# Reading a minibinder's interface with a Leptomonas protein

The starting design is a minibinder of 90 residues that lays its third strand along the edge of a target strand and rests its first helix on the neighbouring surface. The target is a DUF306 domain-containing protein from Leptomonas.

Starting design: MTKVKVTRNKKGKVRIVIRQPVAPDKFAVLAATVTNVDDDELDRLIRQLAKRAKKLAKEGPNSLSKEEARRRYSRPDDIEGVLFVEEIEE

Target: MKMSILFDKYNVEEFDSAPFTEHATVVFTKGEIGMMGLHAKVANVMSGDLHDQNHVLKGLVISTMMYGTETQMELERALSHGCDSGMAYKLRGGKVTLTTDSHTIVLTPQ

Modelled complex:
Amino acid sequence: MKMSILFDKYNVEEFDSAPFTEHATVVFTKGEIGMMGLHAKVANVMSGDLHDQNHVLKGLVISTMMYGTETQMELERALSHGCDSGMAYKLRGGKVTLTTDSHTIVLTPQ
Amino acid sequence: MTKVKVTRNKKGKVRIVIRQPVAPDKFAVLAATVTNVDDDELDRLIRQLAKRAKKLAKEGPNSLSKEEARRRYSRPDDIEGVLFVEEIEE
Repeated sequence: MKMSILFDKYNVEEFDSAPFTEHATVVFTKGEIGMMGLHAKVANVMSGDLHDQNHVLKGLVISTMMYGTETQMELERALSHGCDSGMAYKLRGGKVTLTTDSHTIVLTPQ
Repeated sequence: MTKVKVTRNKKGKVRIVIRQPVAPDKFAVLAATVTNVDDDELDRLIRQLAKRAKKLAKEGPNSLSKEEARRRYSRPDDIEGVLFVEEIEE
């Protein structure tokens, strides 16, 4: 499984096995060799570059510091922490599941 | 003028906070947290992050008044100490 299969625009469908009720988007784009661009919008906009090591995404991400709802802030913290510590990814039926050490995020194509 | 503050938190992670001008008296404040970075890589990462922050700051309702930006940029959290402060010119 190669990271390039993830290149697309997604909505966040689920967070920790529950429907995510806020509008949130994640975009994966082709970056430089071995890298993938991340752009996410929840309450804040978040952007960075991720690399893939054994089906785990890691990379440096920067985000704006606006206040959002508690639900939005929980997702943002999970994404930020996941990029720093590692997010395993799986693609099944067009859906991407990101799994961190503490959270699961399900993405569906727009 | 873009300002960058680099701190280390009590968990040993490096936090990079950027105050990015977006209009007269309007700023965006952005942050990144990095684990296990050495000094040589830190400078390069700061330059990379500053470029990304400039682009990201233009993307919507993330502009703050000067006072609000100063509060978020200067807020003391779980930091062990300030490593340095830097200003980046366009």

Binder V29 and A31 form backbone hydrogen bonds with target M65 and S63, respectively, while side chains from both strand and helix gather around target I62. Every structure and binding effect here is computed rather than measured. Each mutant is built on the current lead, the best design so far, and compared with it.

## 1. L45I/A53K/L56Y/E59D

Along the binder's first helix, L45 touches target L60, A53 grazes target I62, L56 covers target V45, M46, S47 and I62, and E59 hydrogen-bonds to target H39. What does L45I/A53K/L56Y/E59D do?

It is predicted to bind far worse, and no reliable pose emerges. Lysine and tyrosine may crowd the helix face, though no single mutation can be blamed.

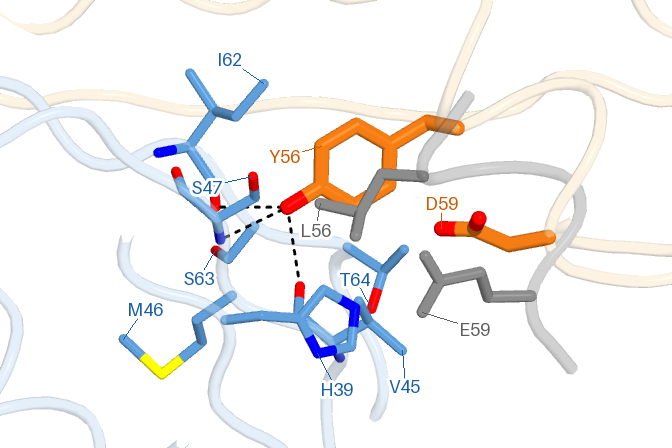
L56Y and E59D near target H39, V45 and I62, with old side chains gray, new ones orange and target residues blue. Only one of the repeated predictions is pictured each time, with dashes for its possible hydrogen bonds; only those that persist from model to model count as bonds in the text.

## 2. V29A/R52A

Binder V29 lies against target M65, while R52 meets target S47, G48 and I62 and forms a salt bridge with target D49. Can both be trimmed, as in V29A/R52A?

The modelled interface deteriorates sharply, leaving the binder's placement uncertain. Alanine offers little surface and no charge, so two separate patches probably loosen together.

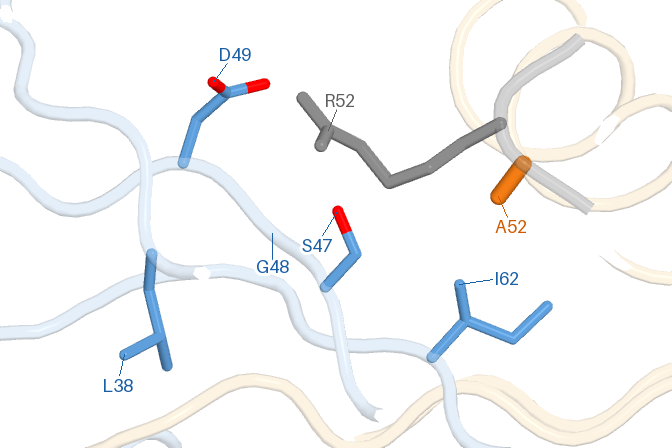
R52A, laid onto the earlier design's pose, near target S47, D49 and I62.

## 3. E59L/L64I

Binder E59 bonds to target H39, and L64 leans on target M66. How does E59L/L64I fare?

The predicted effect is strongly negative, with no dependable pose. Leucine cannot make glutamate's hydrogen bond and isoleucine may fit the loop differently, but the cause remains unresolved.

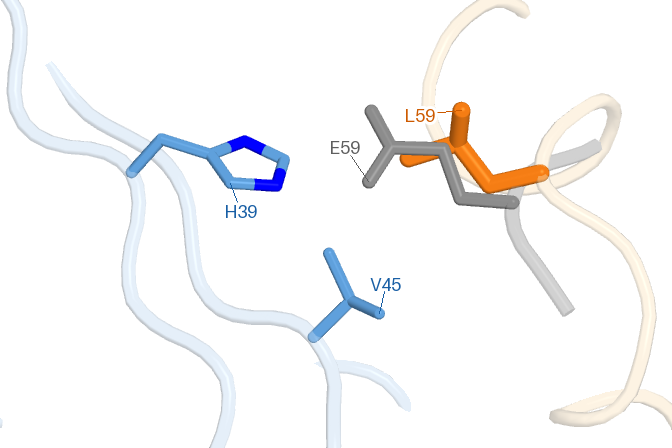
E59L beside target H39 and V45.

## 4. A32V/L45F/Q48N/R75L

Binder A32 sits on target I62 and L45 on target L60; Q48 only brushes target D49, and R75 target M65 and Y67. What follows from A32V/L45F/Q48N/R75L?

This set is predicted to weaken binding greatly, and the mutant cannot be placed with confidence. Extra bulk at binder positions 32 and 45 could hold it off the target strand.

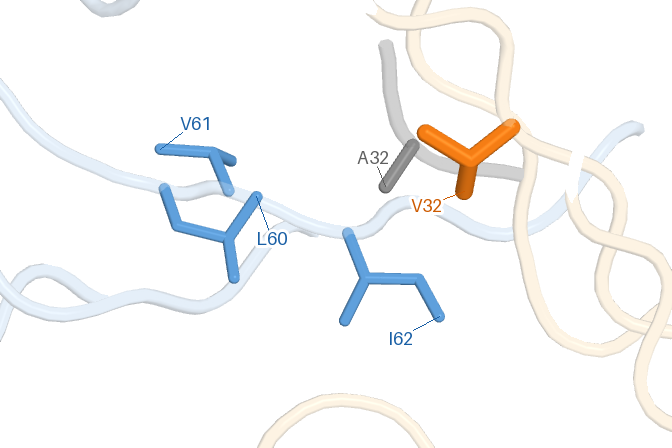
A32V, laid onto the earlier design's pose, beside target L60, V61 and I62.

## 5. K13E/L49M/R52V/E59D

Binder K13 and R52 pair with target D84 and D49, L49 touches target L60 and I62, and E59 reaches target H39. Where does K13E/L49M/R52V/E59D leave the interface?

The mutant is predicted to bind much worse and has no trustworthy pose. Removing the positive partners of both target aspartates is a plausible cause.

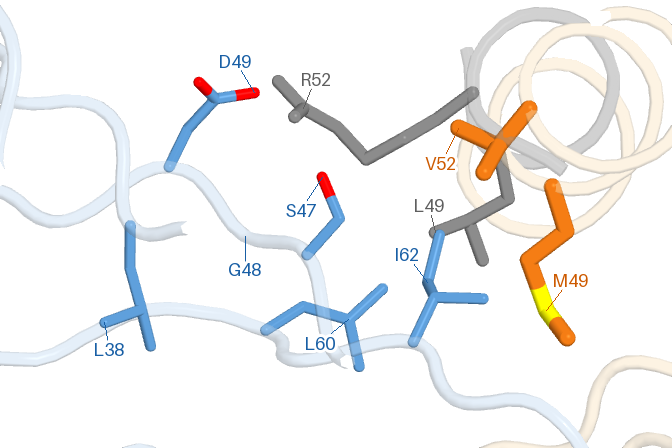
R52V and L49M near target D49, L60 and I62.

## 6. V29I/V34K

On the binder's pairing strand, V29 contacts target M65, while V34 scarcely reaches target L60 and D84. What about V29I/V34K?

The pair is predicted to strengthen binding, and this mutant becomes the current lead. Binder I29 keeps valine's contacts, and K34 now rests on target L60. Lysine's long hydrocarbon stem may supply reach that valine lacks, although neither mutation is tested alone.

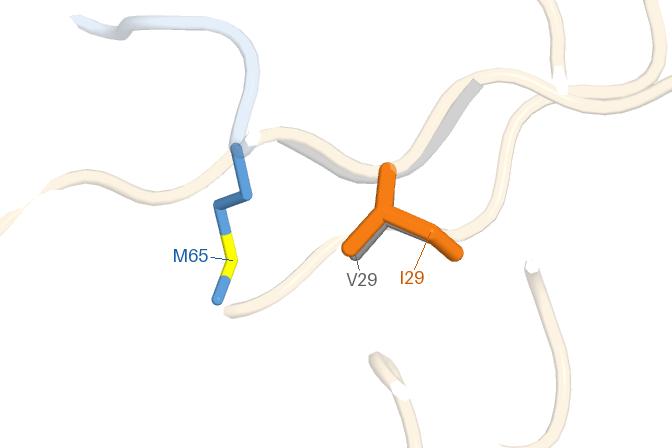
V29I against target M65.

## 7. I29V/A31K/T35S/R75E

Binder I29 and A31 both touch target M65, T35 hydrogen-bonds to target D84, and R75 skims target Y67. Which way does I29V/A31K/T35S/R75E go?

The modelled interface improves, making this the current lead, with K34 retained and position 29 back to valine. Binder V29 and K31 maintain the strand pairing, S35 still bonds to target D84, and E75 gains a hydrogen bond to target Y67. A carboxylate suits a tyrosine hydroxyl, which may explain part of the gain.

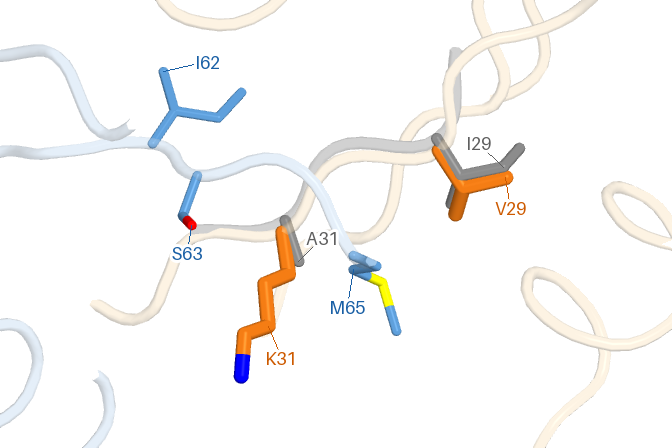
A31K and I29V near target S63 and M65.

## 8. R52E/N62D

Binder R52 pairs with target D49, and N62 lies on target T64 and M66. What happens when R52E/N62D makes both acidic?

The predicted effect is negative. Binder E52 merely grazes target I62, with the salt bridge gone, and D62 keeps target M66 but leaves T64. Either loss could contribute.

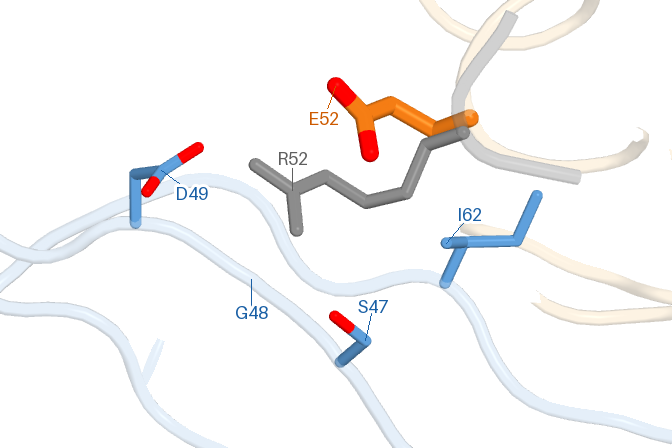
R52E near target S47, D49 and I62.

## 9. T33D/N62D

Binder T33 hardly touches target V61 and D84, whereas N62 sits against target T64 and M66. How does T33D/N62D compare with the current lead?

It is predicted to bind worse. Both aspartates make only glancing contacts, and binder L45 leaves target L60, although binder K13 gains a salt bridge to target D84. Suspicion falls on the recurring N62D, since a charge is costly to shield from water.

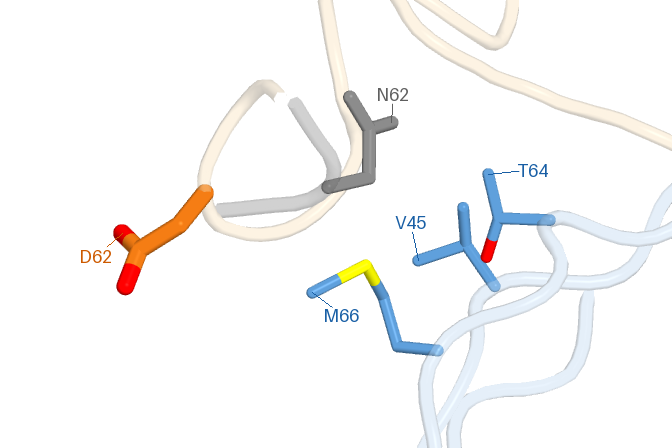
N62D near target V45, T64 and M66.

## 10. L49A/R52E

Binder L49 contacts target L60 and I62, one helical turn from R52 and its salt bridge. What comes of L49A/R52E?

Predicted binding is essentially unchanged, so the current lead stays. Binder A49 keeps only faint contact, while E52 hydrogen-bonds to target S47 but sits near the like charge of target D49. Either the reversal is tolerable here or the smaller alanine offsets its cost.

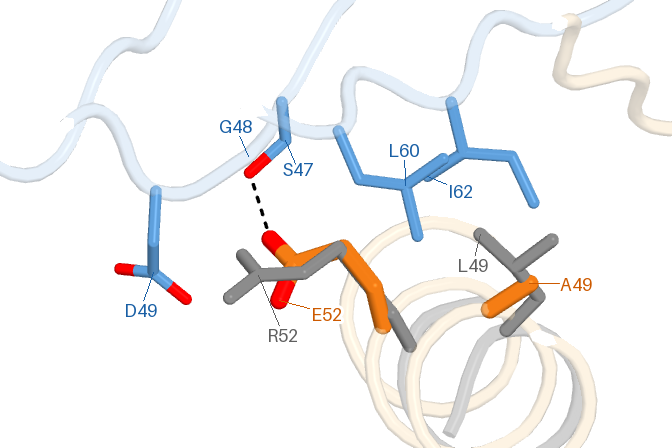
R52E and L49A near target S47, D49, L60 and I62.

## 11. Q48N/E59M/R71L/R72Q

Binder R72 lies across target M65 and Y67, and E59 bonds to target H39; Q48 brushes target L60, and R71 has no lasting contact. What does Q48N/E59M/R71L/R72Q bring?

A large deterioration of the modelled interface follows. Binder Q72 still bonds to the backbone of target M65 but loses arginine's packing, and the hydrogen bonds to target H39 and Y67 disappear. Arginine's length may help organize the patch around that tyrosine.

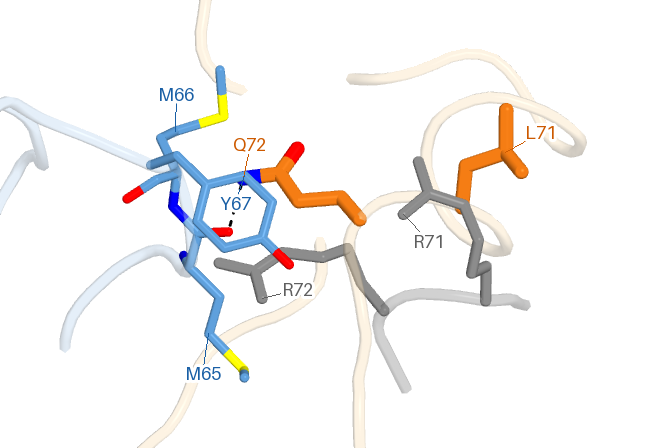
R72Q and R71L near target M65, M66 and Y67, with the old binder laid onto the new pose.

## 12. L49M/L56V/E59R/S63N

Binder L49, L56 and E59 line the helix face over target L60, I62, V45 and H39, while the binder's S63 grazes target M66. How is L49M/L56V/E59R/S63N received?

These mutations are predicted to weaken binding. Binder M49 keeps leucine's contacts and R59 bonds to target H39, but N63 makes no stable contact and V56 loses target M46 and S47. Valine may simply be too short there.

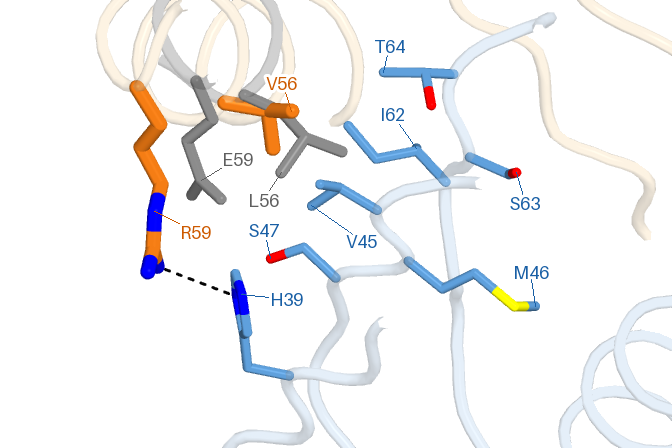
L56V and E59R near target H39, V45, M46 and S47.

## 13. T33H/L49W

Binder T33 lies at the fringe of target V61 and D84, and L49 spans target L60 and I62. What do the rings of T33H/L49W do?

The mutant is predicted to bind far worse. Binder H33 gains a hydrogen bond to target S80, yet W49 keeps only target L60 and loses I62. Tryptophan is perhaps too large to let the helix settle.

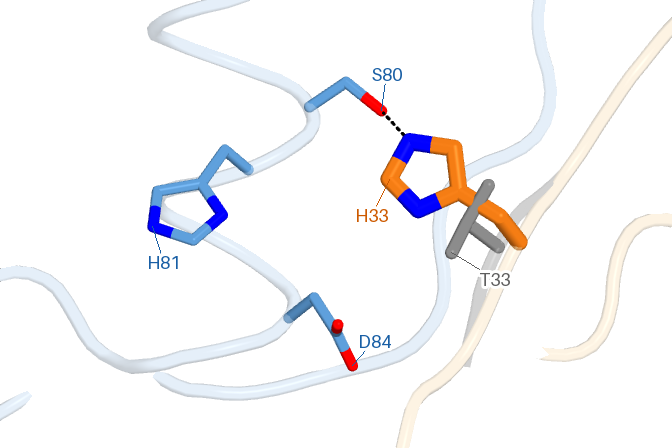
T33H beside target S80, H81 and D84.

## 14. S35V/L45F/L56F/N62H

Binder S35 bonds to target D84, L45 meets target L60, L56 covers the patch around target V45, and N62 touches target T64 and M66. What is the effect of S35V/L45F/L56F/N62H?

The predicted effect is heavily negative. Binder V35 retains only the backbone bond to target D84. All three rings find contacts and binder K34 gains a salt bridge, but A32 leaves target I62 and E59 loses its bond to target H39, suggesting that bulk shifts the fit.

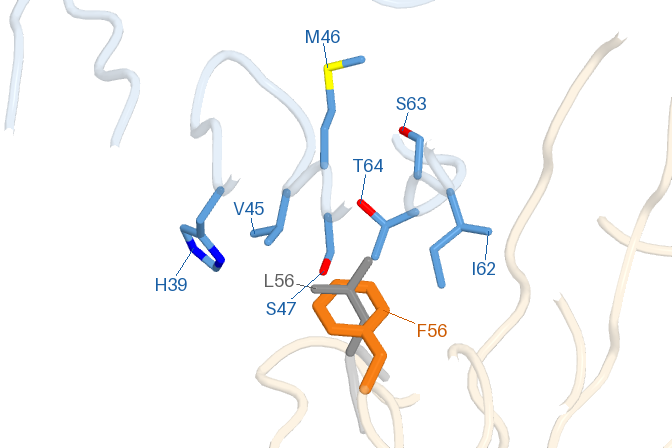
L56F among target V45, S47, I62 and T64.

## 15. L30S/E59R

Binder L30 runs along target I62, S63 and T64, and E59 engages target H39. Does L30S/E59R matter?

The modelled interface fares about the same, and the current lead stands. Binder S30 touches only target I62, R59 has no steady partner, and R52 loses some packing. Binder L56 now reaches target S63 and T64, possibly compensating. The bond to target H39 appears dispensable in this setting.

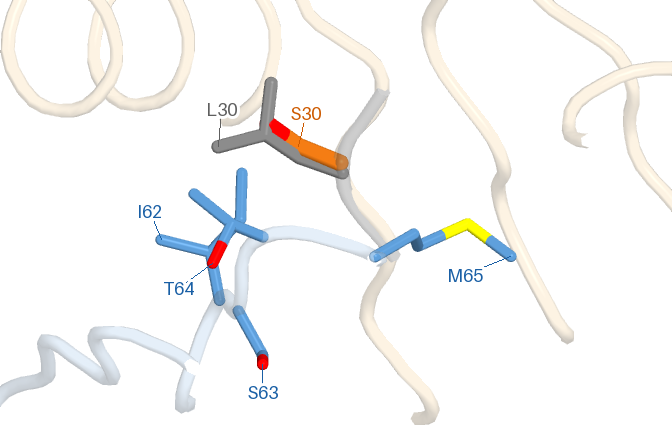
L30S alongside target I62, S63 and T64.

## 16. L30V/A32S

Binder L30 and A32 both rest on target I62. What should we expect from L30V/A32S?

The pair is predicted to weaken binding severely. Binder V30 keeps leucine's contacts and S32 adds a bond to the backbone of target V61, but K34 and L56 lose packing. Since position 30 has tolerated serine, the likelier culprit is the added hydroxyl in a tight space at 32.

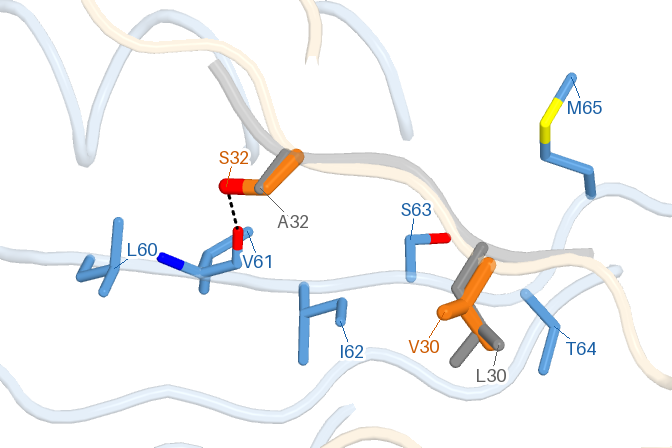
L30V and A32S along target V61, I62, S63 and T64.

## 17. K31Y/A53L

Binder K31 pairs with the backbone of target S63 and lies on target M65, while A53 just reaches target I62. How does K31Y/A53L turn out?

The modelled interface deteriorates drastically, and no convincing pose remains. Enlarging binder A53 also accompanies a lost pose in the first mutant, hinting at limited room, though the tyrosine cannot be excluded.

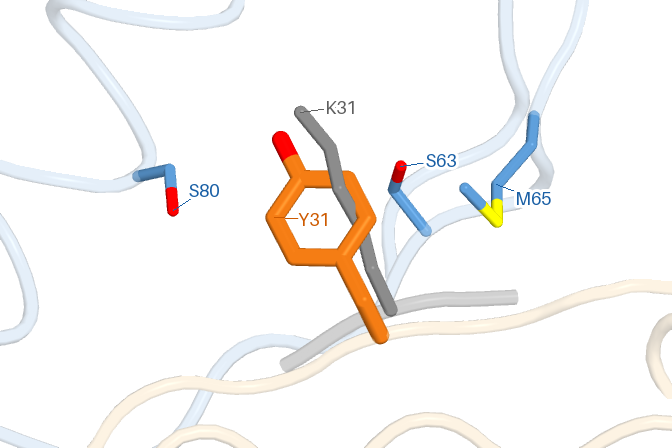
K31Y near target S63, M65 and S80.

## 18. L49A/S63L

Binder L49 touches target L60 and I62, and the binder's S63 skims target M66. What does L49A/S63L change?

This mutant is predicted to bind better and becomes the current lead. Binder A49 makes only light contact and L63 none that lasts. Elsewhere, binder K34 trades target L60 for a salt bridge with target D84, P61 meets target V45, and N62 bonds to target T64, while L56 loses some packing. The benefit seems indirect, perhaps a resettling of helix and loop.

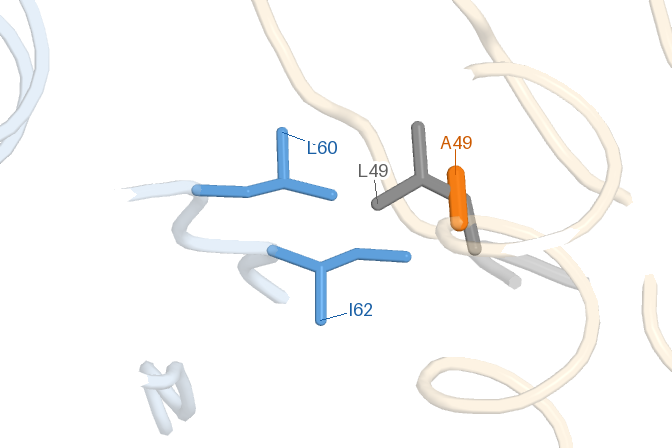
L49A beside target L60 and I62.

## What the target asks of a binder

The best design carries A31K/V34K/T35S/L49A/S63L/R75E. It is predicted to bind far better than the start, with a confidently modelled interface.

Final design: MTKVKVTRNKKGKVRIVIRQPVAPDKFAVLKATKSNVDDDELDRLIRQAAKRAKKLAKEGPNLLSKEEARRRYSEPDDIEGVLFVEEIEE

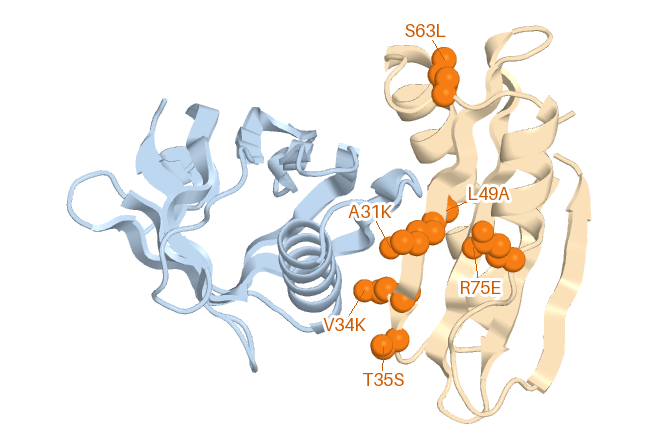
The whole final complex, with the target pale blue, the binder pale orange and side chains that differ from the start as orange spheres.

Because the mutations come in groups, preferences at single positions are inferences. The predictions favor a binder strand paired through V29 and K31 with target M65 and S63, and a small A32 over target I62. At one end, binder K34 and S35 offer target D84 a positive charge and a hydroxyl. At the other, the binder's long R72 and acidic E75 engage target Y67.

On the binder's helix, the predictions favor leucine at 45 and 56, against target L60 and V45, alanine at 49 and 53, and probably arginine at 52, opposite target D49. In the following loop, neutral N62 and hydrophobic L64 cover target T64 and M66. The models disfavor aromatic bulk on the helix face, larger residues at binder positions 32 and 53, and aspartate at 62. Overall they reward a close, uncrowded fit around target I62, with matching polar partners at its edges.